An exposed phenylalanine on a β-strand lay at the centre of the site on the target, a MoaD/ThiS family protein from a Spirochaetaceae bacterium. A helical minibinder of 63 residues was modelled against this surface. All structures and binding outcomes described here were computed, and none was measured.

Target sequence: MTVKFFATLKLKLGVASVEVDAEPGLSVGQAIKRAEQSTGRSFWSEIFDQQGKTFPGGMVLLDGANIAHQNGVDTPVGDAETISVFPPAGGG

Starting binder sequence: GLPDLSDEELEELKDDAQDAKKEVKGDPELMRSAFVSIMNSFAEQKGIPDFTESDVDEFMKRL

Structure prediction before any mutation:
Amino acid sequence: MTVKFFATLKLKLGVASVEVDAEPGLSVGQAIKRAEQSTGRSFWSEIFDQQGKTFPGGMVLLDGANIAHQNGVDTPVGDAETISVFPPAGGG
Amino acid sequence: GLPDLSDEELEELKDDAQDAKKEVKGDPELMRSAFVSIMNSFAEQKGIPDFTESDVDEFMKRL
């Protein structure tokens, strides 16, 4: 499964994407944790608040579907090929 | 705004936006959200003011 990074996240991590091992029961949140391990850098707190919700202005897509309209980070990846991570503007 | 960017900076934005366009699969609301993330994150990185909604609309027309 591919985890794609957009905007300043791509520059911060130094790569446009990483490949992570994923099984259909794996959650999007767990897949993102595997992506952090692959890059060696943590970016979770830039994307998700303490409740695991995407910050305003940020967006996480699972094969083009916004996880905020599903189960958020608990959304199962299923047979999806791609997670896309868009950081919030202002990043702060 | 968009006129404040160099040709290289603008091309970098276009590359990110084209990749994002593939991921949003034609959903206009998702496309706008993706472009806002890309453009305003880029503005912050460069130390320029956030792009307006008009700037986002203009950029979307050019893609």

That phenylalanine, target F86, met binder A20 from helix 1 and A34, S37 and I38 from helix 2, while the neighbouring target F6 lay against helix 1. Each candidate carried one or more swaps in the binder and was compared with the parent sequence, meaning the best design up to that point.

## Candidate 1: V56I

V56I enlarged a helix 3 residue that had no persistent contact with the target. Predicted affinity was essentially unchanged. The isoleucine also stayed out of the interface, and the swap was not kept.

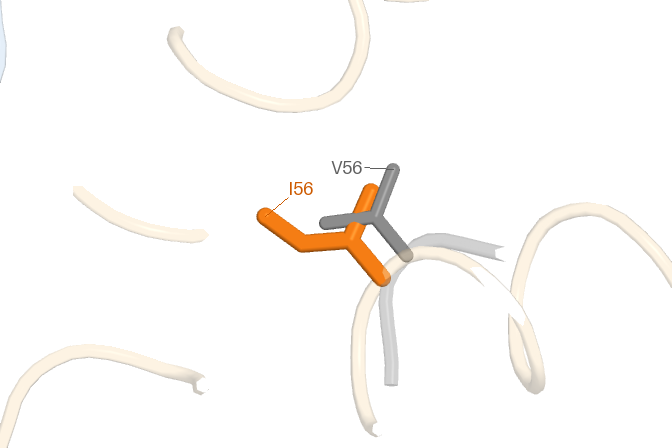
V56I, with no target residue near enough to draw; close-ups show old side chains in gray, new ones in orange and target residues in blue. These views use one predicted model apiece and draw its polar contacts as dashes; the text goes by what most predictions agree on, which may be fewer bonds.

## Candidate 2: D16E, F42A, Q45H

D16E altered a helix 1 aspartate that hydrogen-bonded to the backbone of target A7 and formed a salt bridge with target K10. In helix 2, F42A and Q45H replaced residues that respectively grazed and rested on target T8.

Predicted affinity held level, and the parent sequence stood. Binder E16 kept the backbone bond but exchanged the salt bridge for packing against target F6. Binder H45 met target L11, A42 made no lasting contact, and I38 left target F86. Gains and losses may have cancelled.

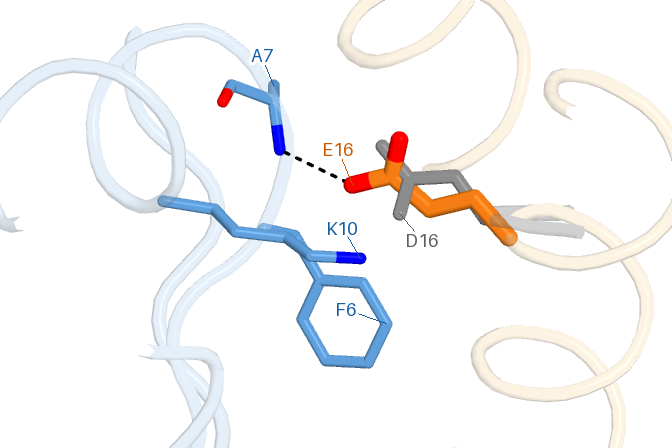
D16E beside target F6, A7 and K10.

## Candidate 3: A34G, I38S, F42Q

A34G and I38S changed helix 2 residues that lay against target F86, and F42Q replaced the ring skimming target T8. Predicted affinity fell sharply, and the candidate was discarded. It could not be placed reliably on the target. Removing nonpolar surface opposite target F86, while introducing a helix-weakening glycine, was a plausible cause, although no swap was isolated.

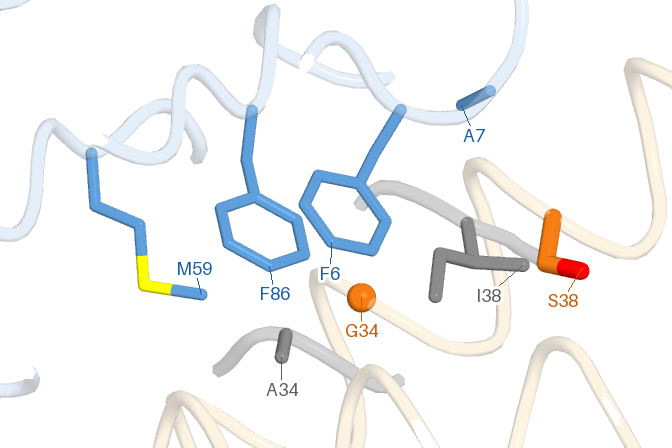
A34G and I38S with target F6, A7, M59 and F86.

## Candidate 4: I48L

I48L changed the branching of a loop residue outside the interface. There was no appreciable shift in predicted affinity. Leucine likewise found no stable partner on the target and was not retained.

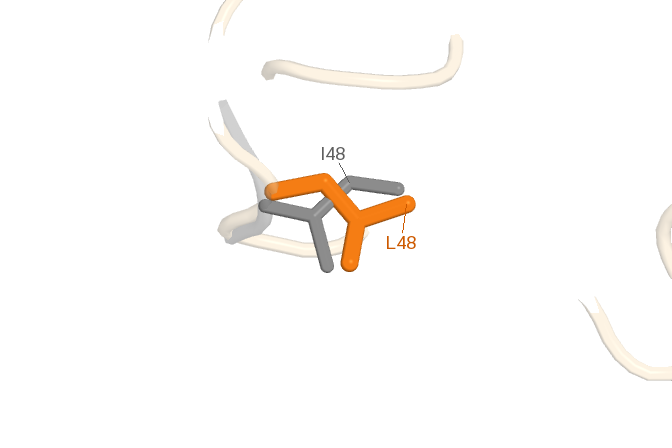
I48L, with no target residue within drawing range.

## Candidate 5: D16E, V24T, S33T

D16E again replaced the aspartate that engaged target A7 and K10. V24T altered a helix 1 residue just reaching target L61, and S33T a helix 2 residue resting on target M59.

Predicted affinity rose, and this candidate became the parent sequence. Binder E16 lay against target F6 and kept the A7 backbone bond, without the salt bridge. Binder T24 settled onto target L61, and T33 stayed on target M59, now joined by binder L30. Binder S41 gained target A7, while I38 lost target F86. Fuller coverage of the nonpolar patch at target M59 and L61 may have helped, but the credit belonged to the swaps as a group.

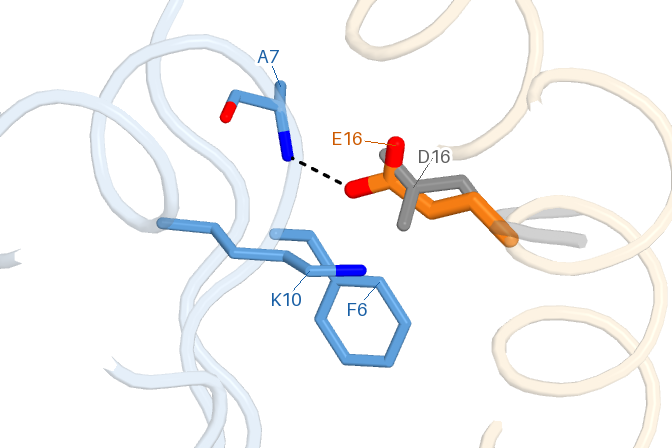
D16E shown against target F6, A7 and K10.

## Candidate 6: E16I, D19N, N40H

E16I replaced the glutamate contacting target F6 and A7. D19N neutralised a helix 1 residue that paired with target K4 and touched F6, and N40H changed a helix 2 residue lying on target A89.

The combination lowered predicted affinity and was dropped. Binder H40 added a hydrogen bond to the backbone of target G90, but I16 disengaged and N19 only brushed target F6. Isoleucine offers no side-chain hydrogen bond and asparagine no salt bridge, so the losses on helix 1 probably outweighed the gain.

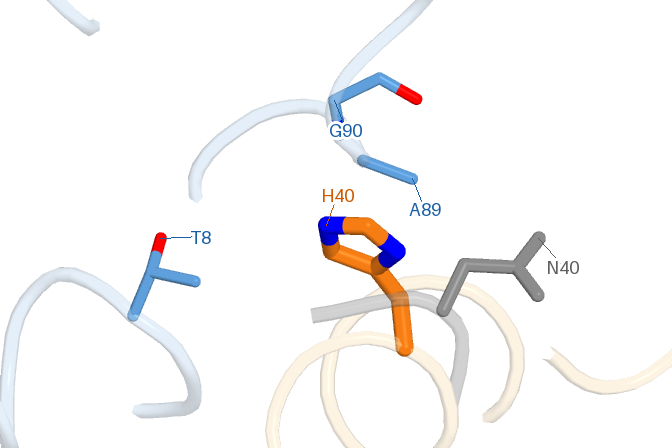
N40H near target T8, A89 and G90.

## Candidate 7: A20T, E23L, L30I

A20T enlarged the alanine tucked against target F6 and F86. E23L replaced a helix 1 glutamate that touched target F6, paired with K4 and hydrogen-bonded to S84. L30I reshaped a helix 2 residue covering target M59 and L61.

A large fall in predicted affinity followed, and none of the swaps was kept. Binder I30 preserved the leucine's contacts, but T20 retained only target F86, L23 retained only target F6, and D19 slipped off that ring. A β-branched threonine may have crowded the aromatic pair, with the lost polar bonds possibly adding to the cost.

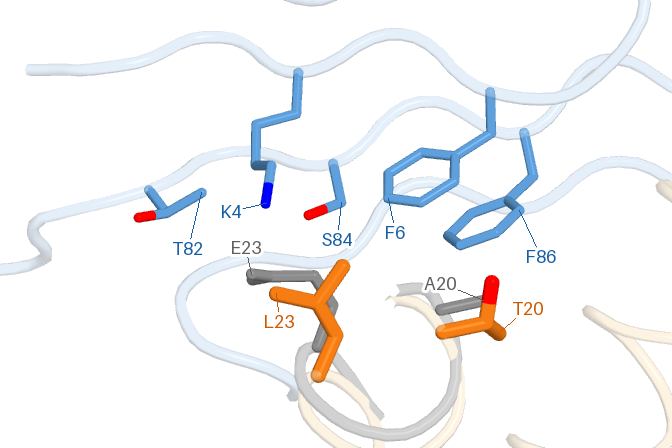
E23L and A20T with target K4, F6, T82, S84 and F86.

## Candidate 8: E11A

E11A removed a charge from a helix 1 position that did not engage the target. Predicted affinity stayed about where it was, and the parent sequence was retained. The alanine was equally uninvolved, suggesting that this charge mattered little.

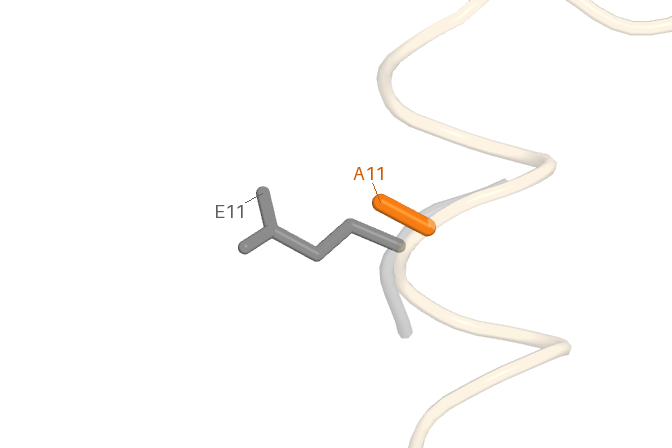
E11A, with no target residue close enough to appear.

## Candidate 9: E23D

E23D shortened the acidic side chain that met target K4, F6 and S84. The swap left predicted affinity much the same and was not adopted. Aspartate preserved the salt bridge and hydrogen bond but no longer reached target F6, a contact that therefore seemed dispensable at this position.

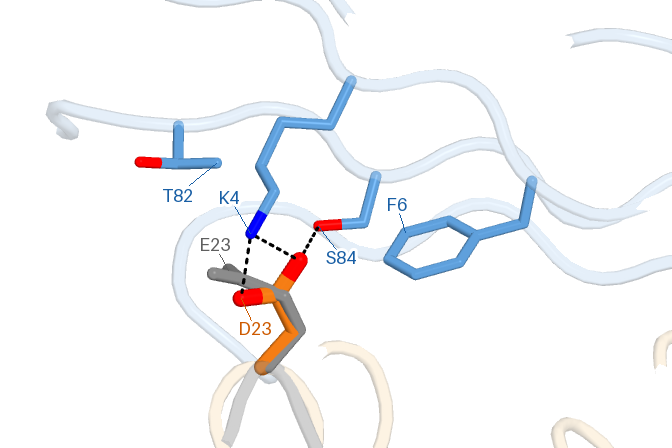
E23D facing target K4, F6, T82 and S84.

## Candidate 10: E16F, S37M, S41G

E16F replaced the glutamate engaging target F6 and A7. In helix 2, S37M removed a hydroxyl bonded to the backbone of target P87, and S41G removed a side chain nestled against target A7 and T8.

Predicted affinity fell steeply, so the parent sequence stood. No dependable bound arrangement emerged, leaving the new contacts unknown. Lost backbone hydrogen bonds, extra bulk in confined positions and a more flexible helix could each have contributed.

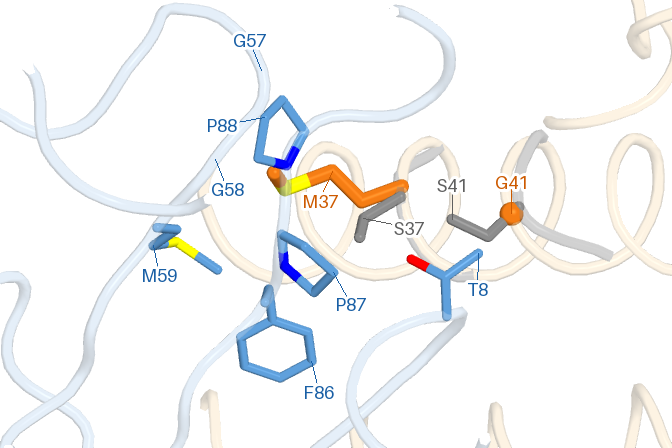
S37M and S41G, laid onto the parent sequence's pose, with target T8, G57, G58, M59, F86, P87 and P88.

## Candidate 11: F42A

F42A trimmed a helix 2 phenylalanine that had no sustained target contact in the parent sequence. Predicted affinity rose, and the swap was carried forward. The alanine made no such contact either, so the contacts did not explain the gain; an indirect effect on the helix was possible. Candidate 2 had included this swap without net benefit, suggesting that its effect depended on the rest of the sequence.

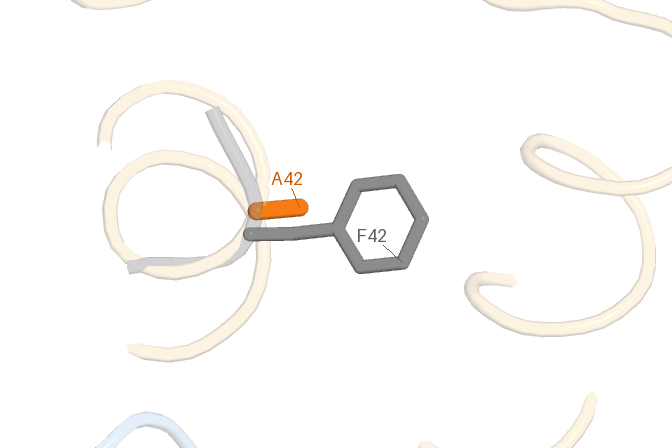
F42A, with no target residue near enough to show.

## Candidate 12: S41A, E44R, E58Q

S41A replaced a serine that touched target A7 and hydrogen-bonded to the backbone of T8. E44R reversed the charge of a helix 2 residue grazing target T8 and G90, and E58Q neutralised a helix 3 residue outside the interface.

Together they raised predicted affinity and gave a new parent sequence. Binder A41 fitted against target A7 and T8, while R44 lay along target G90 and bonded to the backbone of A89. Binder I38 gained target F6, and Q58 remained uninvolved. Alanine favours helices and arginine can reach exposed backbone carbonyls, so either could have helped, but their contributions were not separated.

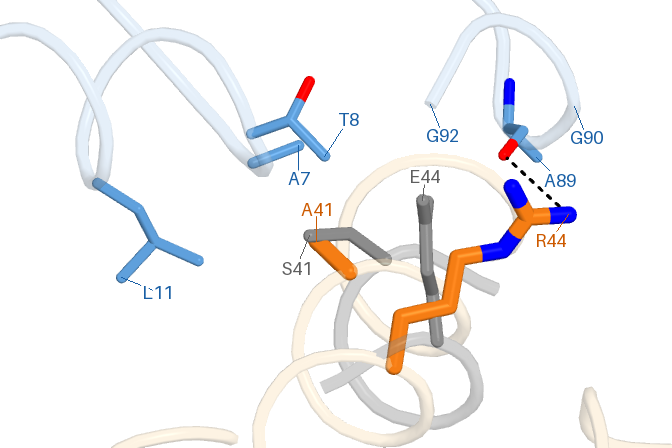
S41A and E44R with target A7, T8, L11, A89, G90 and G92.

## Candidate 13: E23F

E23F put an aromatic ring in place of the glutamate contacting target K4, F6 and S84. Predicted affinity fell, and the glutamate was kept. The ring leaned on target K4 and T82, giving up F6, the salt bridge and the hydrogen bond. A bulky nonpolar group apparently suited these polar strand residues poorly.

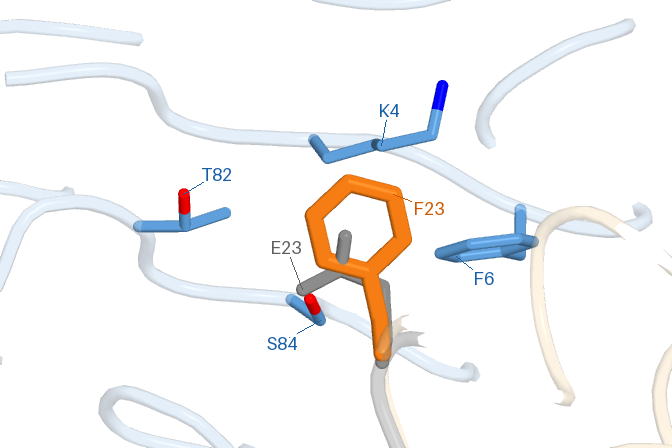
E23F beside target K4, F6, T82 and S84.

## Candidate 14: Q18R, E23A, V36K

E23A truncated the same glutamate, the partner of target K4, F6 and S84. Q18R changed a helix 1 residue clear of the target, and V36K a helix 2 residue at the fringe of target A89.

Little changed in predicted affinity, and the swaps were not kept. Binder R18 stayed clear and K36 stayed marginal. Binder A23 touched only target F6, and D19 also lost its salt bridge to target K4. Unless the other swaps compensated, these charge pairs were not essential, which pointed to bulk as the likelier problem with E23F.

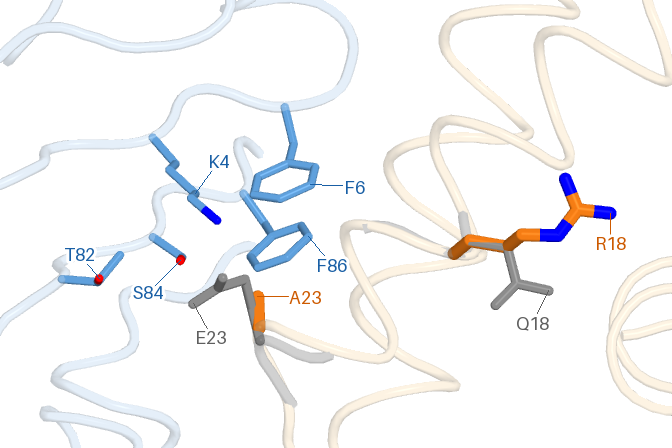
E23A and Q18R with target K4, F6, T82, S84 and F86.

## Candidate 15: E23A, M31L, Q45H

E23A again removed the bonds to target K4 and S84. It came with two helix 2 swaps, M31L outside the interface and Q45H at a residue resting on target L11.

This time predicted affinity fell, and the candidate was set aside. Binder A23 touched target F6 and F86, H45 remained on target L11, L31 stayed uninvolved, and D19 again lost its salt bridge. Comparison with candidate 14 cast suspicion on M31L or Q45H, although the contacts offered no clear explanation.

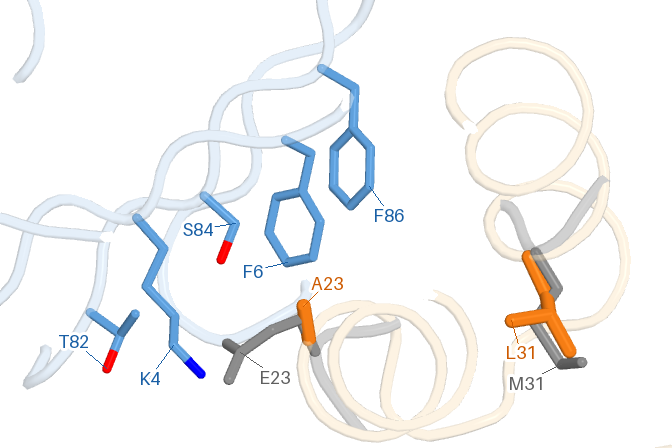
E23A and M31L with target K4, F6, T82, S84 and F86.

## Candidate 16: E16D, T33A, I38F

E16D shortened the residue engaging target F6 and A7, T33A trimmed the one on target M59, and I38F enlarged another neighbour of target F6.

The fall in predicted affinity was large, and the parent sequence stood. Binder D16 paired with target K10 but lacked the backbone bond, while A33 still touched target M59. Binder F38 shifted to target A7, A20 lost target F6, and D19 lost its salt bridge. The larger ring may have disrupted packing around target F6, though it was not tested alone.

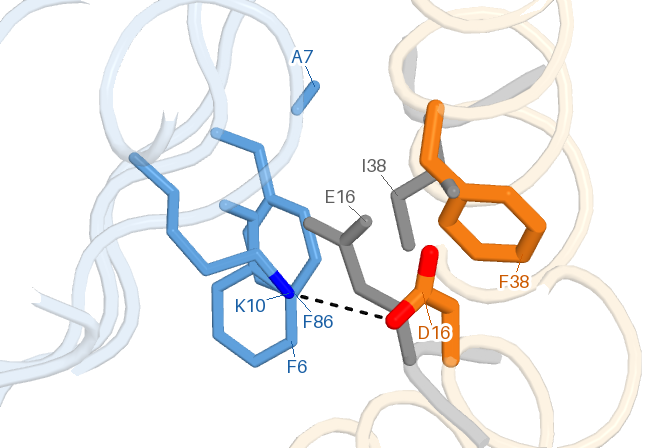
E16D and I38F with target F6, A7, K10 and F86.

## Candidate 17: L30Y

L30Y replaced the leucine covering target M59 and L61. Predicted affinity was about the same, and leucine was retained. Tyrosine kept those contacts, extended to target N66 and H69, and hydrogen-bonded to the latter. Such peripheral polar contacts may have offered little advantage over contact with water.

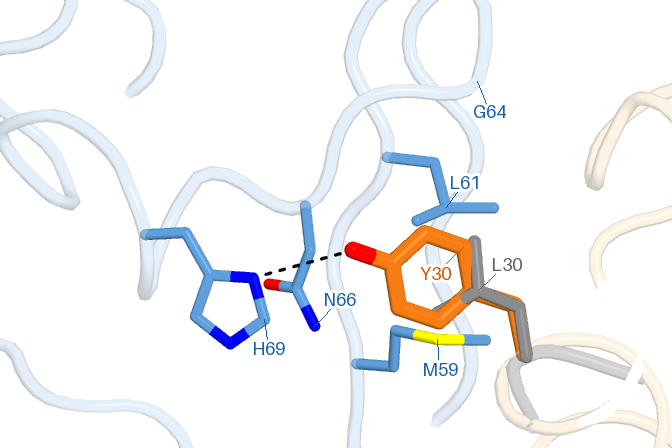
L30Y among target M59, L61, G64, N66 and H69.

## Candidate 18: V36K

V36K, now alone, replaced the valine that skimmed target A89. Predicted affinity held steady, and the swap was left out. Lysine made the same glancing contact, so it was unlikely to have masked a cost of E23A in candidate 14.

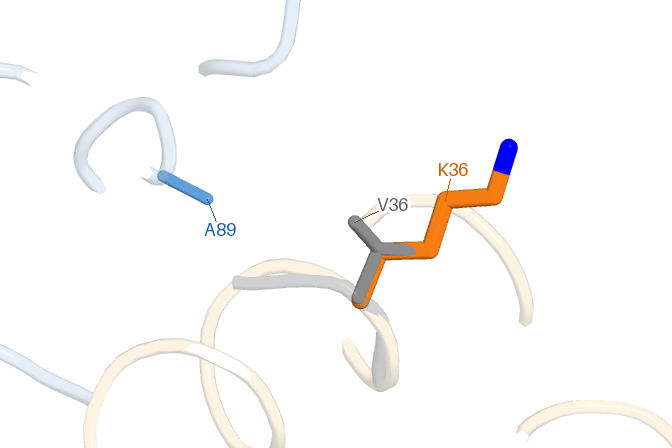
V36K next to target A89.

## Final design and preferences of the site

Candidate 12 was the best design overall, carrying D16E, V24T, S33T, S41A, F42A, E44R and E58Q. Its predicted affinity was far above that of the starting binder, and its interface was modelled with confidence.

Final binder sequence: GLPDLSDEELEELKDEAQDAKKETKGDPELMRTAFVSIMNAAARQKGIPDFTESDVDQFMKRL

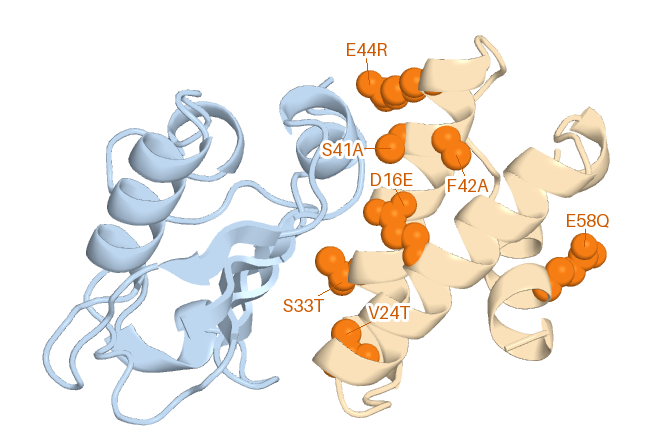
The whole final complex, with the target in pale blue, the binder in pale orange and side chains that differ from the start as orange spheres.

The predictions favoured compact nonpolar side chains over target F6 and F86, with alanine at binder positions 20 and 34 and isoleucine at 38. Beside this core, binder T24, L30 and T33 covered target M59 and L61, and binder A41 and Q45 met target A7, T8 and L11. The preferred design also hydrogen-bonded to the target backbone at A7, P87 and A89, through binder E16, S37 and R44 respectively. Acidic residues at binder positions 19 and 23 complemented target K4, although position 23 accepted aspartate and, in one combination, alanine. Alanine in place of phenylalanine at binder position 42 was the only gain traced to a single swap.

The predictions disfavoured phenylalanine at binder position 23. On the less specific evidence of combined swaps, they also argued against enlarging binder positions 20, 37 or 38, placing a hydrophobic residue at 16, making 38 small and polar, or introducing glycine into helix 2.